Substitutions in a minibinder against a DUF6879 domain-containing protein

The target is a DUF6879 domain-containing protein, possibly a single domain of it: MSQNDVPDFAALLRSAERSAAHLEMRDVYAVGDEAEDFARFRRTGVHPDLDPDSAGWSGWVPLVRETVTRGVQMRRARIVSEPVTDYIRFEHAGTAVNLAAGEQVRWLPRRMASDIALPGNDLWLIDERLVLFHWFTGDGDWAGHEFNEDPAVVKMVTAAFETVWERAVPHEHFAV

The starting binder is a minibinder of 79 residues: NLKKRAREILQKFLNIISYLIVLVSQMIRLFERIEESDEFKDEEEAEMFKLALKRLKATKKSFKEQIKKALEALEELAE

Folding the sequences together gives this model.
């Protein structure tokens, strides 16, 4: 399960002082470590691990808790196609854990994003100062990333994210 | 088709119970942070709180075991 050129997310989030925003725009990502849980979800319709303290969440939940406890606002916006894929149903079912850890999560159907000038790749926006763009192969495997601090790029990404966020539906009100 | 309806109801029930795992986990964490703050009015309150936390942890363990067993049953019904 090698992921080429994966950044140190712990360091990235620890550098945040005010905000960390994540824009996700794919309907499918390679499952990697999640493959067994996803397969079981597909068979049963039930997410097999919603325990925030489990081994499966140990790479993420503690980091989110630490970040939010420092006063950093963590927001996740997911743009999805309709009908949603099985992968998105699985991620939606697991989002209760993201919320419990302290993330805010909103969903935007792609059909409602036609007039938004979106960046070409998924991204993290830190403190309206630093952008981490990241991209995937066509099959959804992580394929690379790029940091960008150019004020013009940061401004464009910030505007796009905030437009998506304003329009997107909070997780609790988004049915899949 | 009764078997299909039974699977659908069980699936919905298990999704609800699975969400309870999240809620009880949040409560446990809140109680742990309160315990760390040590802001109790007296020792009696602190001991009652400690007992409640122990019971919440036992409840979570029970929920996790029941989910595991019920998921196995749900998979058998799909056969």
């Amino acid at each position: 399960m090698s992921q080429n050129d994966v950044p140190d997310f712990a360091a990235l989030l620890r550098s945040a002082e005010r905000s960390a925003a994540h824009l996700e725009m794919r309907d499918v990502y390679a499952v990697g470590d999640e493959a067994e849980d996803f397969a079981r979800f597909r068979r049963t319709g039930v997410h097999p691990d919603l325990d925030p303290d489990s081994a499966g969440w140990s790479g993420w939940v503690p980091l989110v808790r630490e970040t939010v406890t420092r006063g950093v606002q963590m927001r996740r916006a997911r743009i999805v196609s309709e009908p949603v894929t099985d992968y998105i149903r699985f991620e939606h079912a697991g989002t209760a854990v993201n919320l419990a850890a302290g993330e805010q999560v909103r969903w935007l159907p792609r059909r409602m994003a036609s007039d938004i000038a979106l960046p070409g790749n998924d991204l993290w926006l830190i403190d309206e100062r630093l952008v981490l763009f990241h991209w995937f192969t066509g099959d959804g495997d992580w394929a690379g990333h790029e940091f960008n601090e150019d004020p013009a790029v940061v401004k464009m990404v910030t505007a796009a994210f905030e437009t998506v966020w304003e329009r997107a539906v909070p997780h609790e009100h988004f049915a899949v | 088709n009764l078997k299909k309806r039974a699977r659908e109801i069980l699936q919905k029930f298990l999704n609800i119970i699975s969400y309870l795992i999240v809620l009880v986990s949040q409560m446990i964490r809140l109680f742990e942070r309160i315990e760390e703050s040590d802001e109790f009015k007296d020792e009696e309150e602190a001991e009652m709180f400690k007992l409640a936390l122990k019971r919440l942890k036992a409840t979570k363990k029970s929920f996790k075991e029941q989910i595991k067993k019920a998921l196995e049953a749900l998979e058998e019904l799909a056969e």

The site centers on a target loop that includes G45, V46, P48, L50, D51, P52 and D53. Around it, target helices contribute R40, R43 and T44, as well as R65, A96, V97 and A100. The binder meets this surface with its first and second helices.

Every structure and outcome here comes from prediction, and none from measurement. Each design is compared with the reference, the best design so far, which at first is the starting binder. Substitutions are always in the binder.

What is the call on E75K: keep, cut or indifferent? Cut, because predicted binding worsens. E75, on the binder's second helix, lies against the target's R40 and T44 and forms salt bridges with R40 and R43. Lysine finds no lasting contact, probably because it brings a positive charge to a pair of arginines. The binder's L71 also leaves target R40, its K64 no longer rests against target D51, and its N15 loses a hydrogen bond to the backbone of target G45.

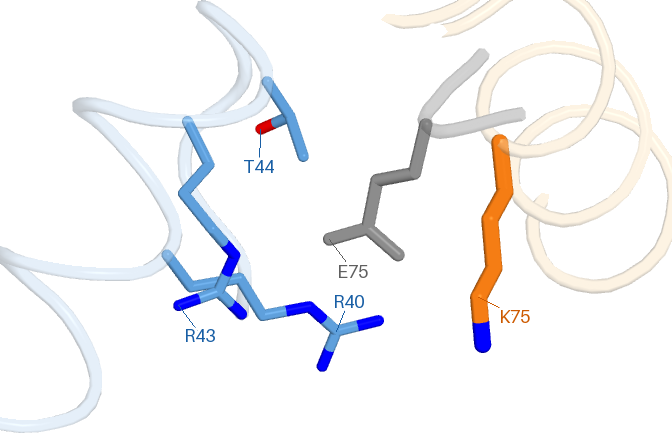
E75K is shown near R40, R43 and T44, with the old side chain in gray, the new one in orange and target residues in blue. Each close-up shows one of several predicted models, with close polar atoms joined by dashes; the text counts only contacts that most of the models share.

Is L14R an upgrade over the reference? No, it is predicted to be a large downgrade. L14, on the first helix, makes a nonpolar contact with the target's V46. With arginine there, the binder cannot be placed reliably on the target, so there are no new contacts to read. A long, charged side chain is plausibly a poor partner for that valine.

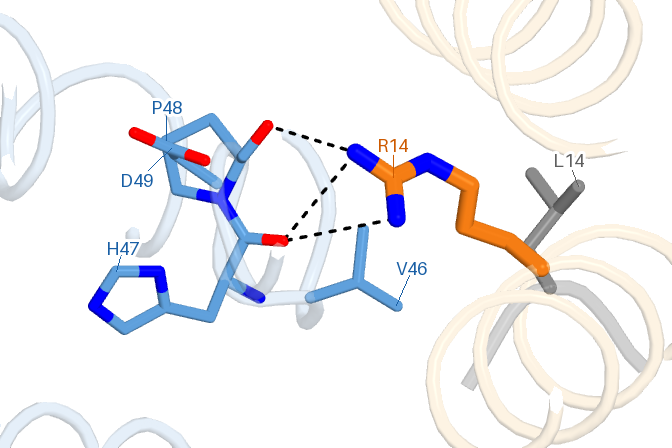
L14R is shown with target residues V46, H47, P48 and D49.

Do S25V and R29W together weaken the modelled interaction? Yes, they weaken it. Both sit on the first helix. Valine keeps the serine's contact with target P52 and also reaches D53, while tryptophan stays against target R65 and removes a close pairing of positive charges. Farther along the helix, however, the binder's N15 loses its hydrogen bond to target G45, and its Q11 side chain shifts from target T44 to V46. The helix may be sitting differently, but this design cannot say which substitution is responsible.

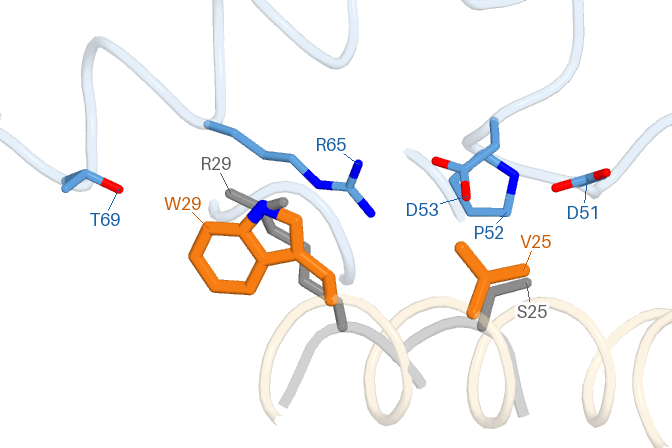
S25V and R29W are shown with target residues D51, P52, D53, R65 and T69.

Is the binder improved by K60L? It appears not, as predicted binding falls. K60, on the second helix, forms salt bridges with the target's D51 and D53. Leucine has no charge to offer these aspartates and makes no regular contact in their place, which probably accounts for the loss.

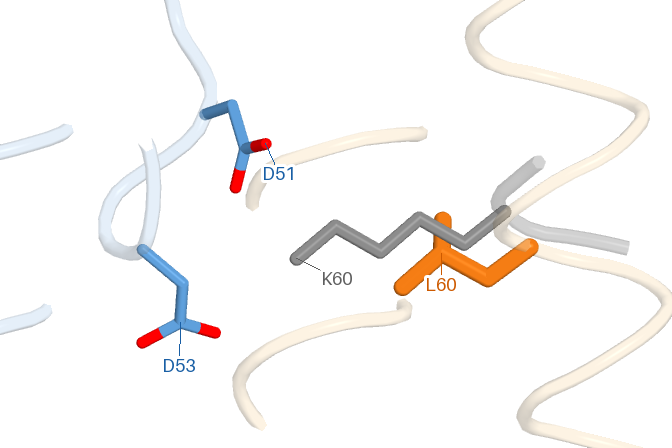
K60L is shown with target residues D51 and D53.

Would N15R be worth making? Probably, since a gain in binding is predicted. N15, on the first helix, hydrogen bonds to the backbone of target G45 and touches V46. Arginine keeps the hydrogen bond but not the V46 contact, while the binder's Q11 side chain moves from target T44 onto V46. A longer, more flexible donor may reach the backbone more comfortably, though the contacts alone do not explain the gain. N15R joins the reference.

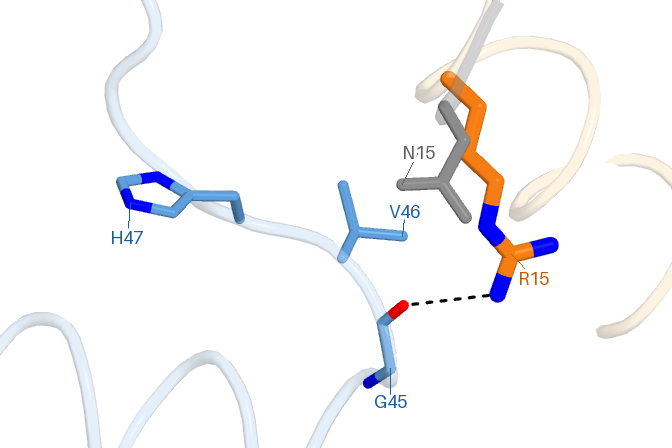
N15R is shown with target residues G45, V46 and H47.

Should R7K be kept or cut, or does it make no difference? It makes no real difference to predicted binding. In the reference, R7 on the first helix donates a hydrogen bond to the backbone of target R43. Lysine has no steady partner, which suggests that this bond contributes little. The reference keeps R7.

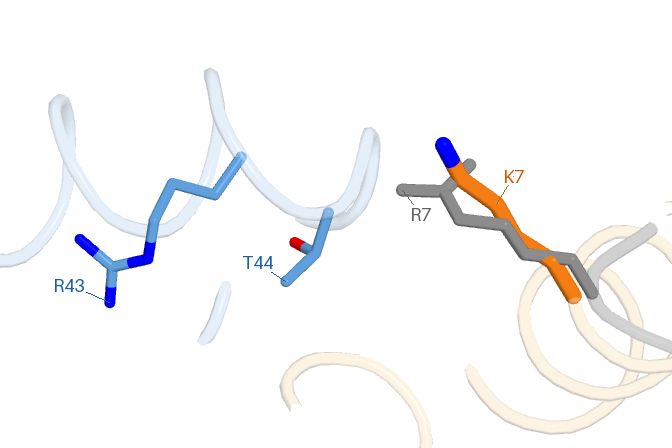
R7K is shown with target residues R43 and T44.

Does E75Y count as an upgrade? No, it is a predicted downgrade. Tyrosine lies against the target's R40, R43 and T44, and the binder's A78 comes into contact with R43. But the glutamate's salt bridges are gone, and the binder's L71 parts from R40. An aromatic ring can pair well with arginine, yet here it seems a poor replacement for a negative charge.

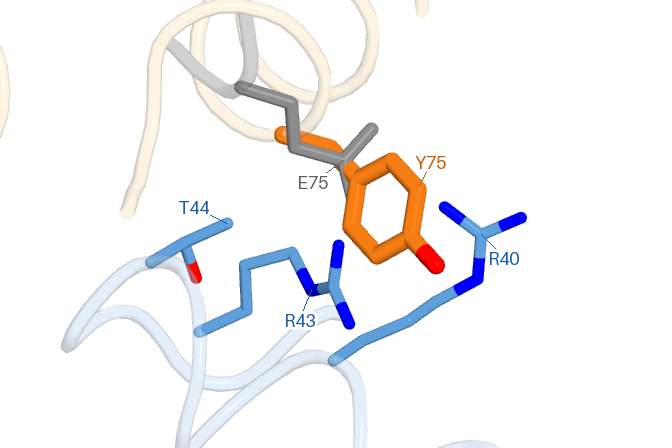
E75Y is shown with target residues R40, R43 and T44.

Does E75M loosen the binder's modelled hold on the target? Yes, it does. Methionine touches target R43 and T44, but it cannot form salt bridges, and both it and the binder's L71 are out of contact with target R40. Lysine, tyrosine and methionine differ greatly, and their shared lack of a negative charge is the simplest explanation for all three results.

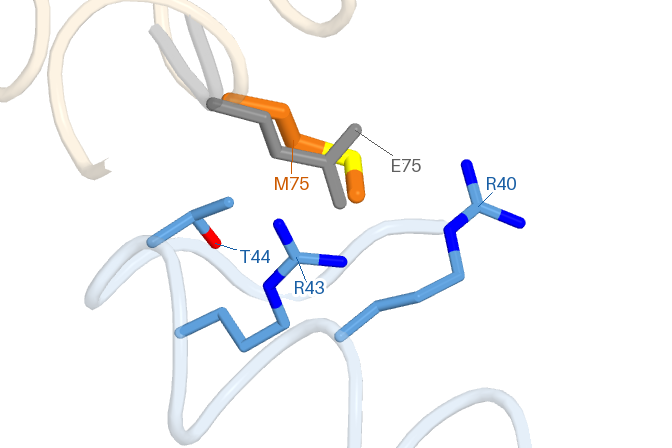
E75M is shown with target residues R40, R43 and T44.

Does K60N improve the binder? It appears not, and the predicted loss of binding is large. Asparagine is polar but short and neutral, and it replaces the salt bridges to target D51 and D53 with no persistent contact. Polarity alone does not seem to satisfy these aspartates. The contacts do not show why the penalty is steeper than it was for leucine.

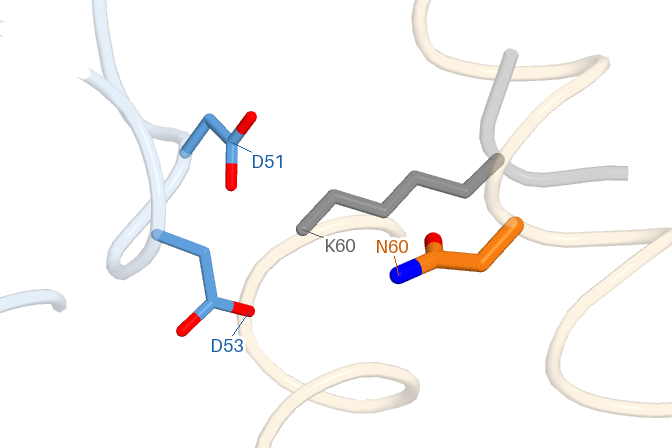
K60N is shown with target residues D51 and D53.

Is there anything to gain from I21M? Not for binding, where little change is expected. I21, on the first helix, rests against target D51, and methionine does the same. The binder's K64 loses its close packing with D51 but keeps the salt bridge. A flexible nonpolar side chain seems to be tolerated here, and the reference stays as it is.

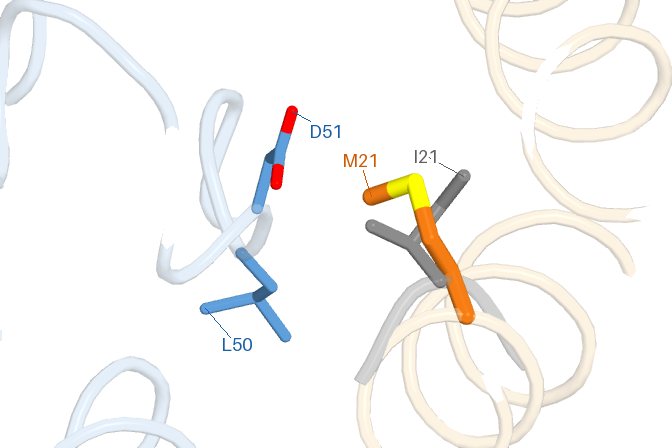
I21M is shown with target residues L50 and D51.

Keep, cut or indifferent for S25I? Cut, since predicted binding worsens sharply. The small serine sits against target P52, and with isoleucine no trustworthy arrangement of the complex emerges. The likely reason is that a bulky, branched side chain has too little room beside the proline. That would also fit the earlier decline in the design containing S25V.

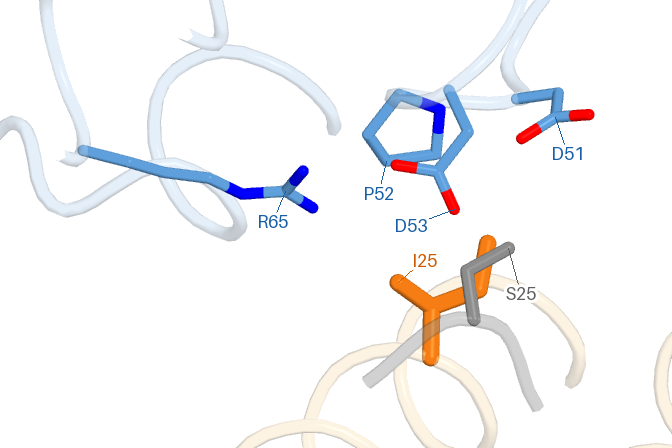
S25I is shown with target residues D51, P52, D53 and R65.

Is the pair K60F and E72D a step up from the reference? No, the prediction is a step down. Both are on the second helix. E72 only grazes target R40, whereas aspartate forms a salt bridge with it. Phenylalanine, though, gives up the salt bridges to target D51 and D53 and settles on nothing else, and the binder's Q11 slips off target V46. The other results at position 60 make K60F the likelier cause, but the effect of E72D alone remains unknown.

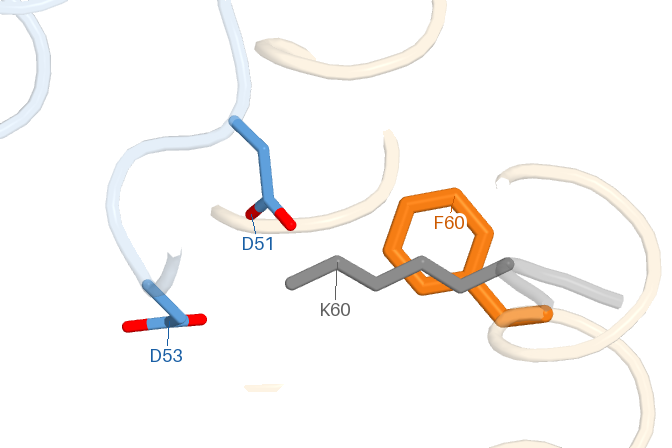
K60F is shown with target residues D51 and D53.

Does I21V weaken the modelled interaction? No, the interaction tightens. Valine rests against target D51 just as isoleucine does, so the contacts offer no direct explanation. One possibility is that the smaller side chain leaves more room for D51 to settle near the binder's K60 and K64. I21V is carried forward alongside N15R.

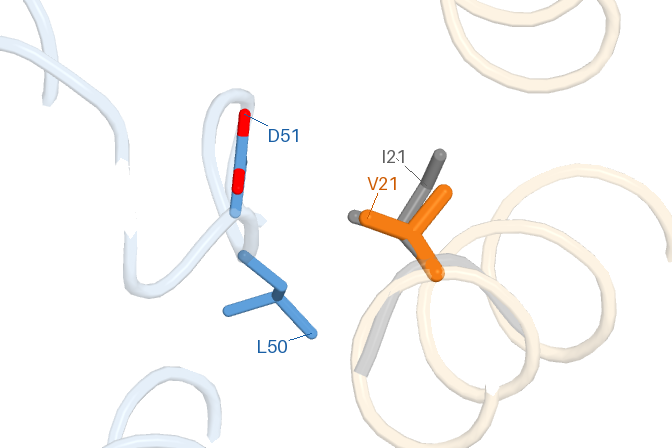
I21V is shown with target residues L50 and D51.

With N15R and I21V in place, is the binder improved by E75K? It appears not, as predicted binding again declines. Lysine loses the glutamate's salt bridges to target R40 and R43 and its contact with T44, and the binder's L71 comes away from target R40 and P48. The preference for glutamate seems to hold despite the substitutions on the other helix.

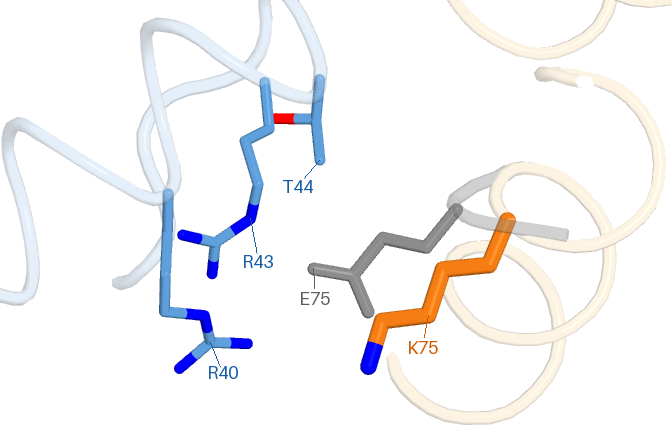
E75K is shown with target residues R40, R43 and T44.

Are R7N and R33H worth making together? Not for binding, which is expected to stay about level. In the current reference, these first-helix arginines only brush the target, R7 at R43 and R33 at T69. Neither replacement holds a contact. Both positions appear peripheral, in agreement with the R7K result, and neither substitution is kept.

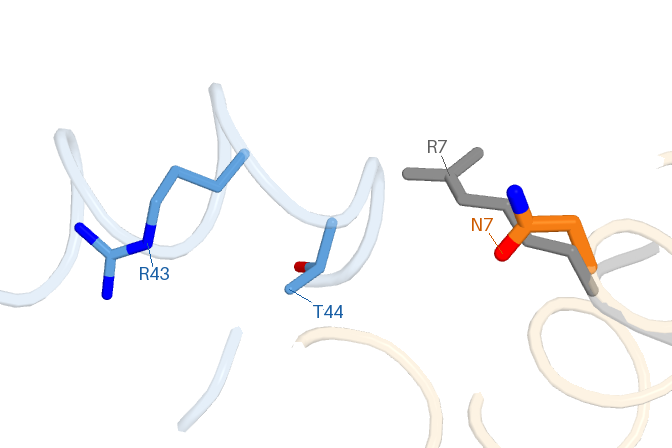
R7N is shown with target residues R43 and T44.

What is the call on L14I with V22I? Keep them, because predicted binding improves. On the first helix, I14 retains the leucine's contact with target V46, and I22 retains the valine's contacts with target L50 and A96. The binder's Y19 no longer touches A96. A change of branching at one position or an extra carbon at the other may fit these nonpolar surfaces better, but neither can be credited separately. Both enter the reference.

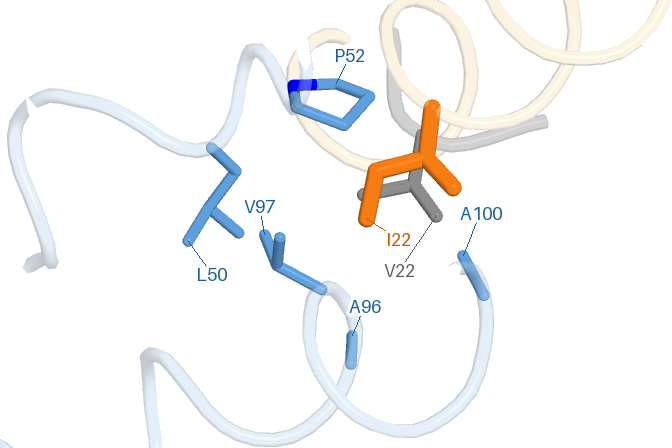
V22I is shown with target residues L50, P52, A96, V97 and A100.

Would V21Y be an upgrade? No, it is a severe downgrade in predicted binding. Tyrosine stays against target D51 and adds a hydrogen bond to it. However, the binder's K60 and K64 both lose their salt bridges with D51, and K64 no longer lies against it. The large ring probably crowds the lysines away from the aspartate, a cost that the new hydrogen bond does not repay.

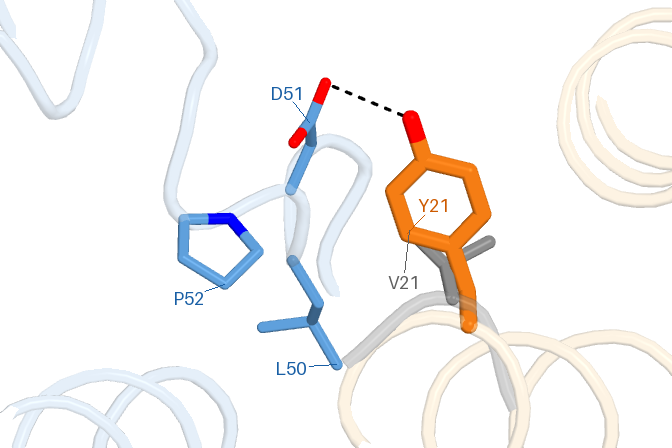
V21Y is shown with target residues L50, D51 and P52.

Does R29W on its own weaken the modelled interaction? No, it leaves it essentially unaffected. Tryptophan keeps the contact with target R65 and removes the like-charge pairing. The binder's I22 gains a contact with target V97, while its L71 loses one with T44. The apparent repulsion may therefore cost little, and the reference keeps R29. This also points to S25V as the cause of the earlier paired loss, although the reference was different then.

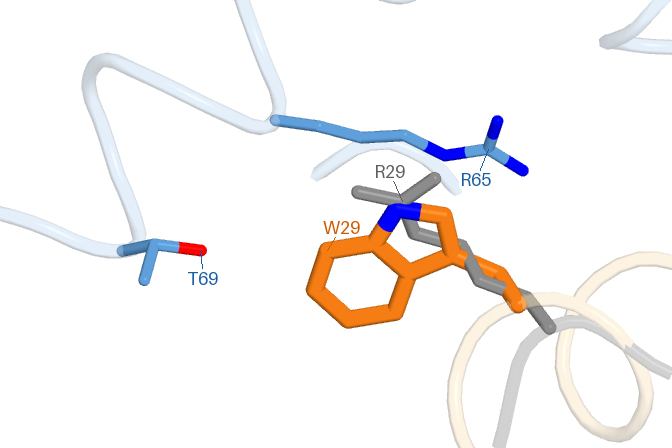
R29W is shown with target residues R65 and T69.

The best design carries L14I, N15R, I21V and V22I. It has a confidently modelled interface and is predicted to bind far better than the starting binder.

Its sequence is: NLKKRAREILQKFIRIISYLVILVSQMIRLFERIEESDEFKDEEEAEMFKLALKRLKATKKSFKEQIKKALEALEELAE

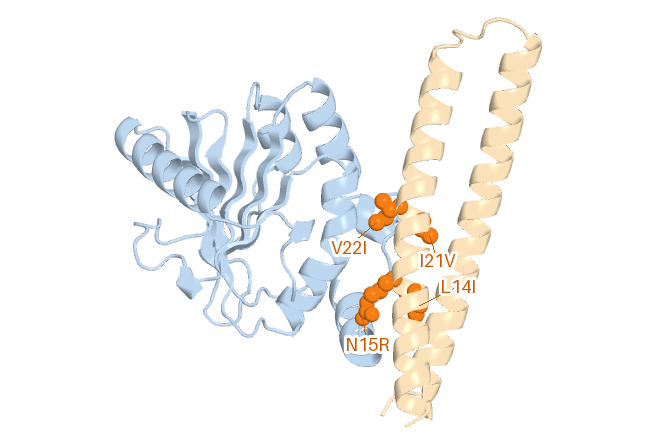
The whole final complex is shown with the target in pale blue, the binder in pale orange and the side chains that differ from the start as orange spheres.

For this target, the predictions favor complementary charges on the binder's second helix. Glutamate at position 75 suits the target's R40 and R43, and lysine at position 60 suits its D51 and D53, with the binder's K64 also pairing with D51. The binder's L71 and L74 add nonpolar contact around target T44, though neither was varied.

On the first helix, the predictions favor a close fit to the target loop. That means an aliphatic side chain at position 14 against V46 and another at 22 against L50 and A96, with isoleucines the best pair tried. It also means arginine at 15 to hydrogen bond with the G45 backbone, a compact valine at 21 beside D51, and a small serine at 25 against P52. Binder positions 7, 29 and 33 tolerate the replacements tried.

The predictions argue against removing the charge at binder position 60 or 75, putting arginine at 14, adding branched bulk at 25, or placing a large ring at 21, where a new hydrogen bond comes at the expense of existing salt bridges.